# Mutations in a minibinder against a Roseobacteraceae general stress protein

The binder covers a surface where a helix bearing proline, methionine and tryptophan lies beside several strands, with charged residues around the edges. This surface belongs to a Roseobacteraceae general stress protein containing an FMN-binding split barrel domain.

Target sequence: MNSGNKAIFWKRLSEIRAGMLIPDGADPRPMAHAVRSEDNALWFLTDKASDVAEAANRRAKARHVVSSPDAKLYATIDGQLSVETSRDKLDDIWTPMATAWFEGGRDDDRVCLVAFRPTRAEIWATKGTTQSLYQFAMANLTAGSPDLGEHEILEF

Starting binder, a helical design of 84 residues: GRRRLSRRERAREYARFARELRRIFASAEDKPAAEVLEELRRLARRFRRRFPGDLDWGLAHMAELLQRYDSLYRALERELRRES

In silico complex, binder last:
Amino acid sequence: MNSGNKAIFWKRLSEIRAGMLIPDGADPRPMAHAVRSEDNALWFLTDKASDVAEAANRRAKARHVVSSPDAKLYATIDGQLSVETSRDKLDDIWTPMATAWFEGGRDDDRVCLVAFRPTRAEIWATKGTTQSLYQFAMANLTAGSPDLGEHEILEF
Amino acid sequence: GRRRLSRRERAREYARFARELRRIFASAEDKPAAEVLEELRRLARRFRRRFPGDLDWGLAHMAELLQRYDSLYRALERELRRES
């Protein structure tokens, strides 16, 4: 059912540190993300002058793509970007890497906190060796295209 | 005066960044976390000065590499809290 599959999605996504973000009107780029399922969001830190920040100021739609055999998750995630100004959230999201990149720390004028809130995701999630073999065998007995794991569309 | 980098020069600088980052991580277990953090700051500063528009890639690359070094990441988090 839907809530259990969303929980698996968020759990496995949290094991992935970066993906390819594709904002409407901008070229795809690699982005480090922080997953916060309690917020129904992925969070990014970027430069106010970046294409991502510009897209987020317009509340643009975007797609975020992850591909991780280790996390057993492949996903295309559609959602909306927005700029966020909460200092509590910035503290929550801040990482040692952000400190290396923004010399003024959290108070650096150029820091931009961006939320990405999913509305829909298409996922391929493998469940494990026994389950994956069972799904592979069942897919080969059907008339449709074979799947090598759980394949779902999630709505948020 | 500095001139703009050619495509080949940019490729070499990106490769240098990736190589130096791997070197820092490979020796990290032999150093205090404060020293590792400072090396990362210096590397990031050099890259940002050369490629100010590629911060997103730099952050993503560093985050992906650290995914394989979870104990180092946690040590750096502890050091960051000590400095604050």

All structures and outcomes here come from a predictive model, and real binding may differ.

The binder's second helix lies against target Ala100, Trp101 and Glu103, its third spans the target's helix and strands, and its fourth covers target Pro96. Each mutant is made from and compared with the reference, the best design so far.

## 1. Arginine 41 to alanine and phenylalanine 47 to tyrosine

In the binder's second helix, Arg41 rests on target Ala100 and Phe47 on target Trp101. Predicted binding is weaker with both replaced, and the starting design remains the reference. The mutant cannot be placed reliably on the target, and neither mutation can be singled out.

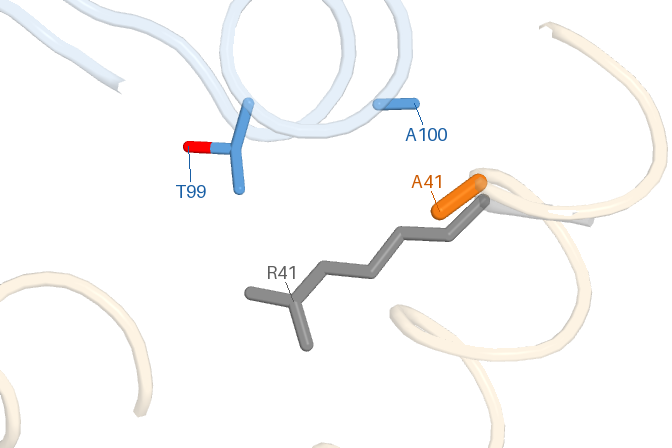
Arginine 41 to alanine near target Thr99 and Ala100, with the old side chain gray, the new one orange and target residues blue. The close-ups each come from a single predicted structure, whose polar contacts are dashed; the text goes by what most predictions agree on, which may be fewer bonds.

## 2. Leucine 76 to valine

Binder Leu76, in the fourth helix, lies against target Pro96. With valine, predicted affinity falls, so leucine stays. The modelled position of the binder is uncertain, but the shorter side chain may fail to reach the proline ring.

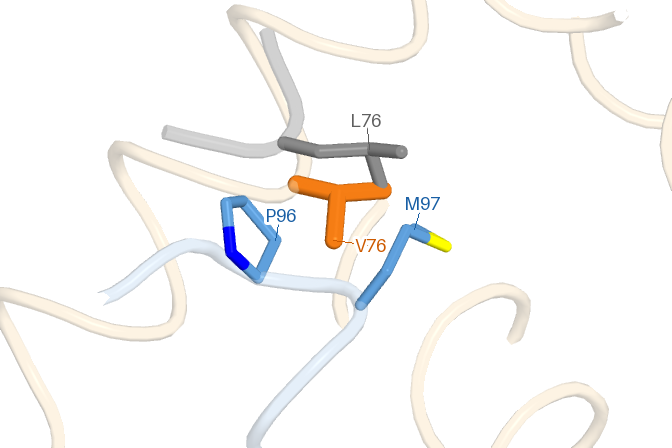
Leucine 76 to valine, with target Pro96 and Met97.

## 3. Alanine 63 to aspartate

Ala63, in the binder's third helix, only grazes target Arg17 and Ala32. Aspartate weakens predicted binding and is dropped. No dependable complex emerges; possibly a larger, charged group is costly to bury here, even near an arginine.

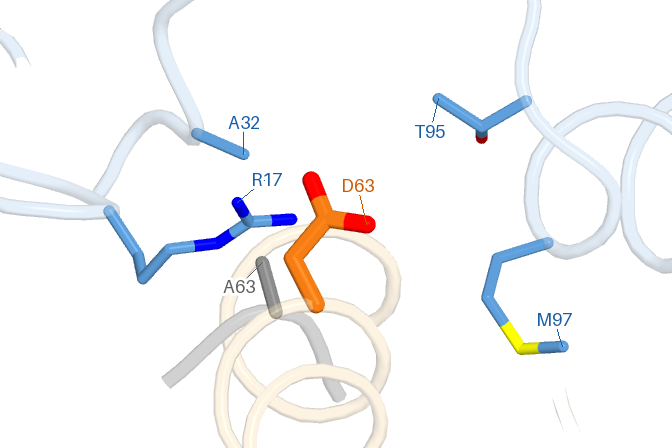
Alanine 63 to aspartate among target Arg17, Ala32, Thr95 and Met97.

## 4. Alanine 44 to valine and methionine 62 to glycine

Binder Ala44 touches target Ala100 and Trp101 from the second helix, while Met62 meets target Met97 and Trp101 from the third. Predicted affinity is about unchanged, and the reference stands.

Val44 keeps alanine's partners, but Gly62 hardly reaches Met97. Binder Phe17 and Leu66 lose target Trp101 and Met97, respectively, and binder Asp70 loses its salt bridge to target Arg17. Valine's extra bulk might compensate, though the contacts do not explain why these losses cost so little.

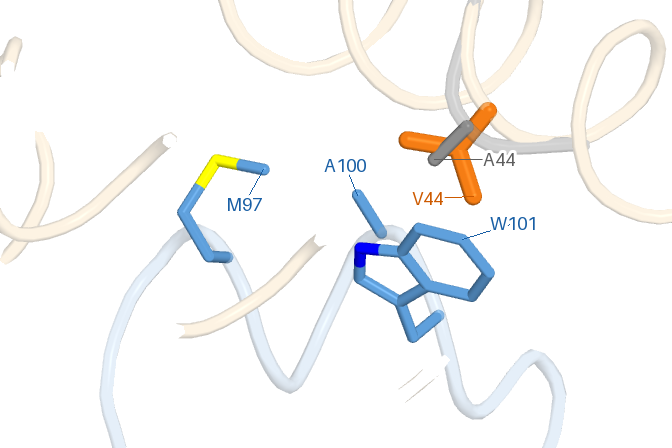
Alanine 44 to valine beside target Met97, Ala100 and Trp101.

## 5. Leucine 40 to valine and aspartate 56 to glycine

Leu40, in the binder's second helix, brushes target Ala100. Asp56, in the third, contacts target Met31 and hydrogen-bonds to target Thr46. Predicted affinity falls, and neither mutation is kept. The new contacts are uncertain. Glycine cannot make the side-chain hydrogen bond and may loosen the helix, but valine could also contribute.

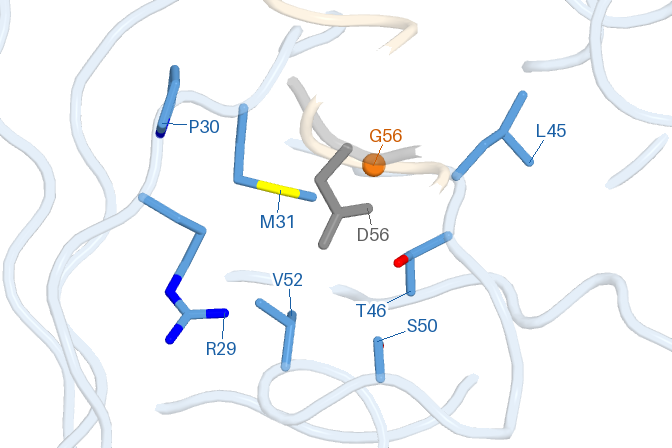
Aspartate 56 to glycine, with target residues including Arg29, Met31 and Thr46.

## 6. Arginine 48 to glutamine and aspartate 56 to leucine

Arg48, in the binder's second helix, lies on target Trp101, hydrogen-bonds to its backbone and forms a salt bridge with target Glu103, but sits near the positive target Arg110. Binder Asp56 meets target Met31 and Thr46. The pair gives weaker predicted binding and is discarded. No reliable arrangement is found. Both mutants lacking Asp56 fare worse, suggesting that its polar contact matters, although neither isolates it.

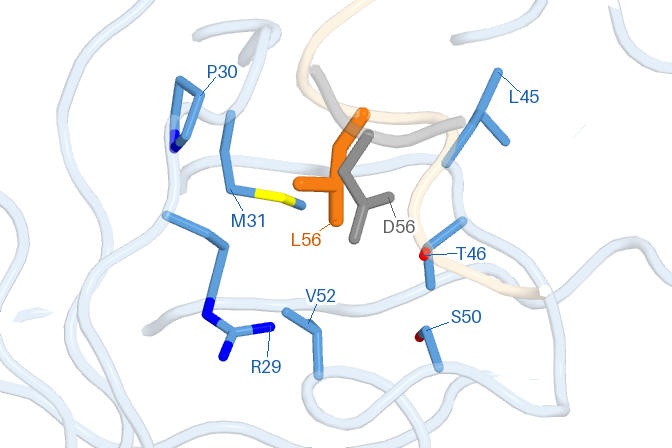
Aspartate 56 to leucine, with target residues including Pro30, Met31 and Thr46.

## 7. Methionine 62 to leucine

Binder Met62, which contacts target Met97 and Trp101, now changes alone. Predicted affinity falls, so methionine remains. The complex is too uncertain to read. Since glycine is tolerated here alongside Val44, a poor fit of leucine's branched shape seems likelier than a strict need for methionine's contacts.

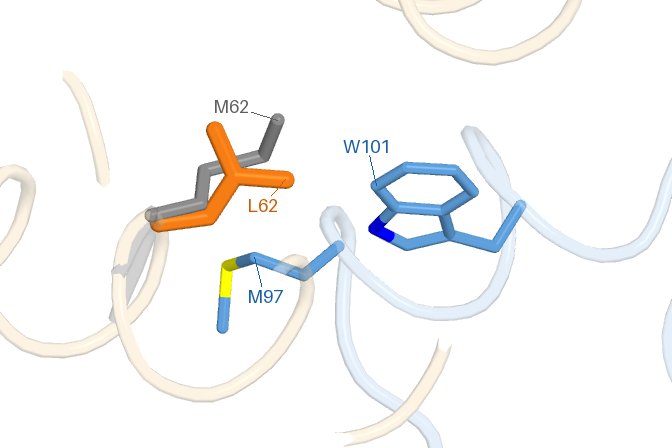
Methionine 62 to leucine beside target Met97 and Trp101.

## 8. Arginine 48 to glutamate

This mutation reverses the charge of binder Arg48, which engages target Trp101 and Glu103 close to target Arg110. Predicted binding is stronger, and the mutant becomes the reference.

Glu48 still touches Trp101 and now forms a salt bridge with Arg110. Turning repulsion into attraction probably outweighs losing the backbone hydrogen bond and the Glu103 bridge. The gain also survives the loss of contacts from binder Ala44 to target Ala100 and binder Asp70 to target Arg17.

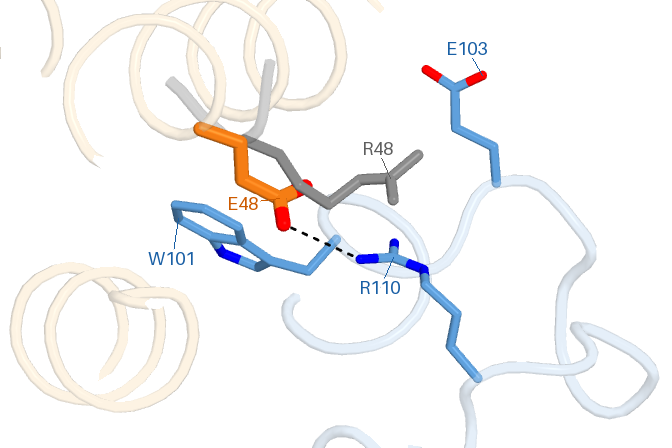
Arginine 48 to glutamate, with target Trp101, Glu103 and Arg110.

## 9. Methionine 62 to leucine with Glu48 present

Leucine again replaces binder Met62, the neighbor of target Met97 and Trp101. Predicted affinity falls sharply, and the mutation is rejected. Once more the binder has no trustworthy placement. The repeat suggests that leucine's hydrophobicity does not make it a substitute for flexible, unbranched methionine.

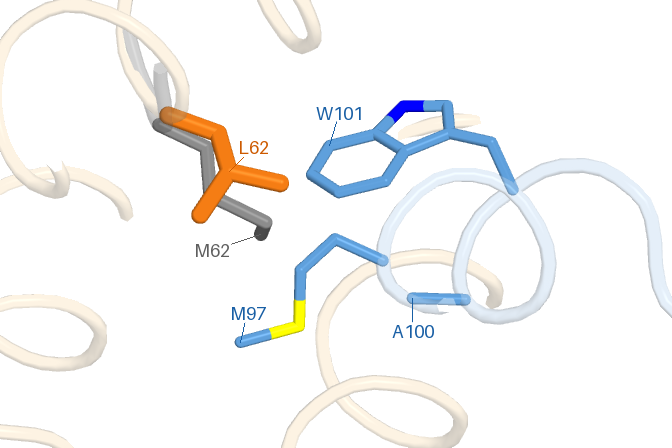
Methionine 62 to leucine near target Met97, Ala100 and Trp101.

## 10. Leucine 55 to methionine

Leu55, early in the binder's third helix, sits against target Trp101 and Phe102. Predicted affinity rises, and Met55 joins Glu48 in the reference. Methionine keeps both aromatic partners and also reaches target Asp47, so its longer, more flexible chain probably fills this space better.

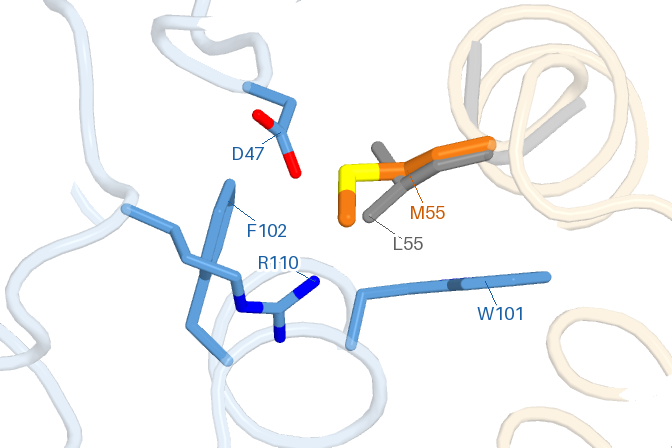
Leucine 55 to methionine among target Asp47, Trp101, Phe102 and Arg110.

## 11. Glutamate 77 to aspartate

Binder Glu77 leans on target Pro96 from the fourth helix. Shortening it leaves predicted binding much the same, and the reference is retained. Asp77 only skims the proline, and binder Leu80 loses target Thr99, suggesting that these contacts contribute little.

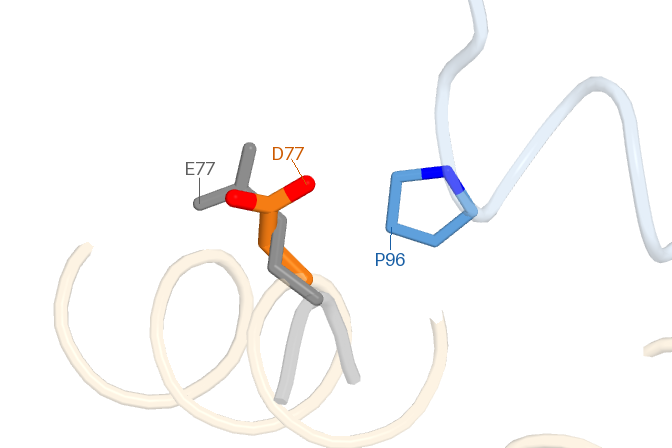
Glutamate 77 to aspartate next to target Pro96.

## 12. Glycine 58 to phenylalanine

Gly58, in the binder's third helix, makes only glancing contact with target Trp101. Predicted binding is much weaker with phenylalanine, so glycine stays.

The new ring lies on Trp101, but binder Phe17, Leu59 and Met62 all lose that residue. It appears to crowd out the tryptophan's existing partners. New contacts from binder Arg41, Met55 and Asp70 to target Thr99, Thr46 and Arg17, respectively, do not compensate.

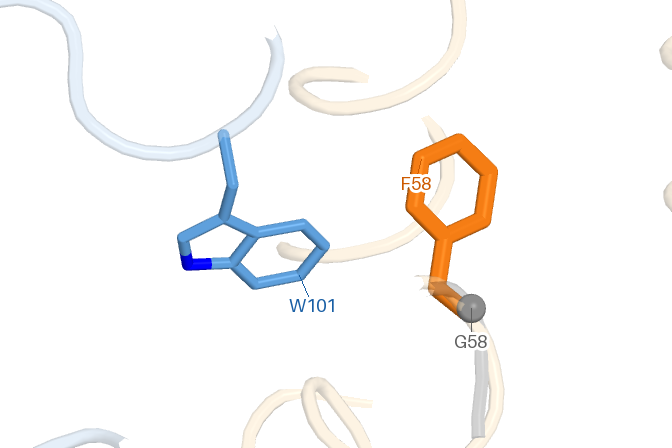
Glycine 58 to phenylalanine beside target Trp101.

## 13. Glutamate 48 to alanine

Binder Glu48 touches target Trp101 and pairs with target Arg110, while lying near the similarly negative target Asp47. With alanine, predicted affinity falls, and glutamate is kept. Ala48 scarcely reaches Trp101 and cannot form the salt bridge. These losses apparently outweigh any relief from repulsion and a new contact between binder Met55 and target Thr46.

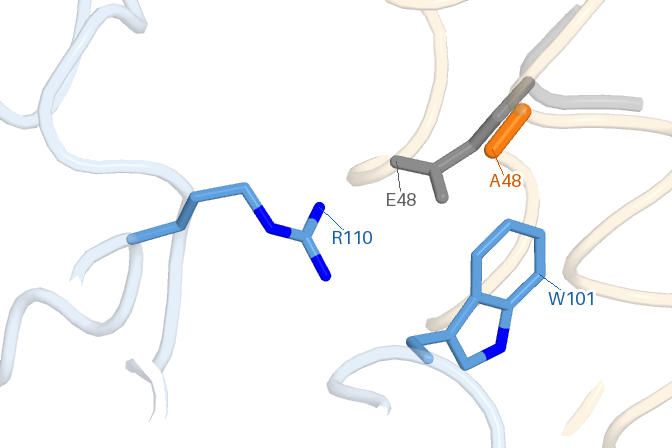
Glutamate 48 to alanine, with target Trp101 and Arg110.

## 14. Glycine 58 to phenylalanine and serine 84 to glutamine

Binder Gly58 lightly touches target Trp101, and the binder's terminal Ser84 brushes target Arg106. A large fall in predicted affinity rules out the pair. Phe58 again meets Trp101 at the expense of binder Phe17 and Leu59, despite added contacts to target Thr46 and Arg17. Gln84 finds no lasting partner. Phenylalanine is the likely cause, since it produces a large fall alone.

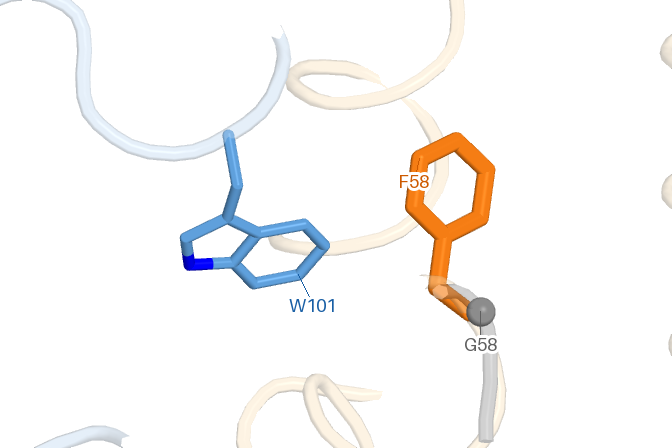
Glycine 58 to phenylalanine in the double mutant, with target Trp101.

## 15. Glutamine 67 to glutamate

Gln67, in the binder's third helix, rests on target Arg17 and hydrogen-bonds to the backbone of target Glu15. Predicted binding becomes weaker, and the reference holds. Glu67 keeps the Arg17 contact but loses the hydrogen bond, while binder Met55 gains target Thr46. Glutamine's amide can donate a hydrogen bond to a backbone carbonyl and glutamate cannot, which plausibly explains the result.

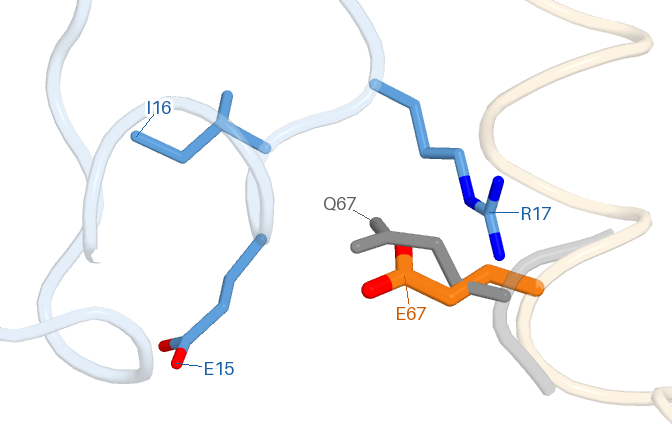
Glutamine 67 to glutamate alongside target Glu15, Ile16 and Arg17.

## 16. Glutamate 77 to aspartate and serine 84 to glutamine

Binder Glu77 contacts target Pro96, and binder Ser84 just reaches target Arg106. Predicted affinity hardly moves, and neither mutation is carried forward. Asp77 retains a marginal contact with Pro96 and Gln84 has no consistent one, so both positions appear peripheral.

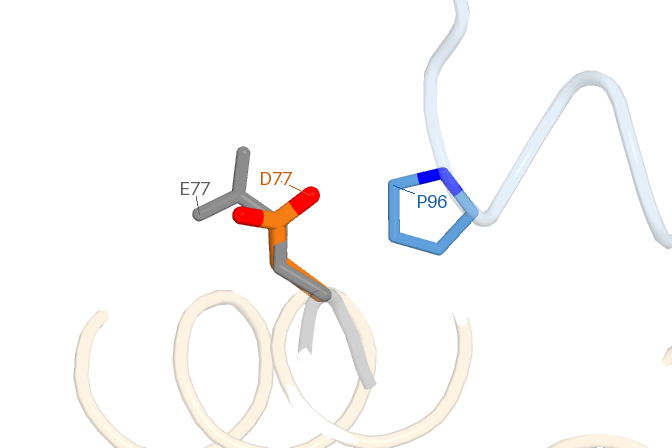
Glutamate 77 to aspartate in the double mutant, with target Pro96.

## 17. Glutamate 64 to leucine and leucine 80 to valine

Glu64, in the binder's third helix, lies on target Ala18. Leu80, in the fourth, touches target Trp94, Pro96 and Thr99. Together the mutations give stronger predicted binding, and both enter the reference.

Leu64 stays on Ala18, while Val80 keeps Pro96 and Thr99 but releases Trp94. Binder Ala63 gains target Met97, binder Asp70 regains its salt bridge to target Arg17, and binder Gln67 shifts its hydrogen bond from the backbone of target Glu15 to that of Arg17. Leucine may suit the nonpolar Ala18 better than glutamate does, but neither mutation is tested alone.

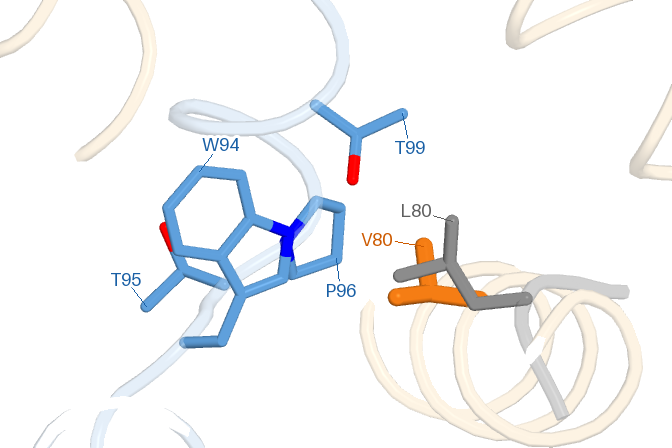
Leucine 80 to valine near target Trp94, Thr95, Pro96 and Thr99.

## The resulting design and what the target favors

The best design overall carries Glu48, Met55, Leu64 and Val80. Its predicted binding is much stronger than that of the starting design, and its interface is modelled with confidence.

Final sequence: GRRRLSRRERAREYARFARELRRIFASAEDKPAAEVLEELRRLARRFERRFPGDMDWGLAHMALLLQRYDSLYRALEREVRRES

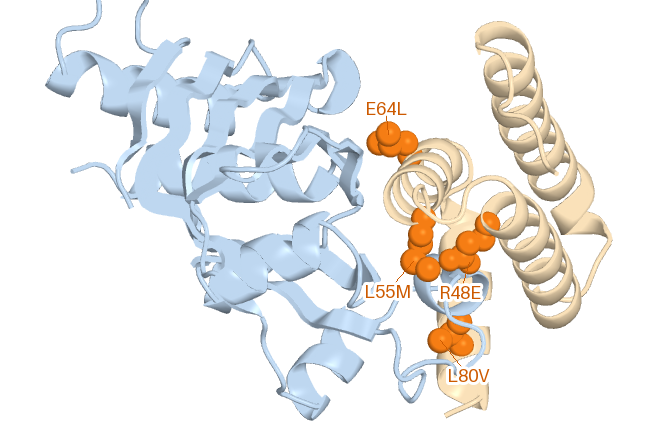
The final complex, with the target pale blue, the binder pale orange and side chains that differ from the start as orange spheres.

The predictions favor a nonpolar enclosure around target Trp101 and Met97, built from binder residues including Phe17, Ala44, Phe47, Met55, Leu59 and Met62. Methionine is preferred over leucine at both 55 and 62, and glycine at 58 appears to leave the tryptophan room. Over target Pro96, binder position 76 favors leucine over valine, whereas 77 tolerates shortening.

Around this core, the predictions favor glutamate at binder position 48, facing target Arg110, and glutamine at 67 for hydrogen bonding to the target backbone. Keeping Asp56 near target Thr46 also looks useful, though the evidence comes from double mutants, and Leu64 and Val80 are supported only as a pair. The changes most clearly disfavored are a bulky ring at 58 and leucine at 62, followed by an acidic side chain at 63 or 67, valine at 76 and trimming Glu48 to alanine.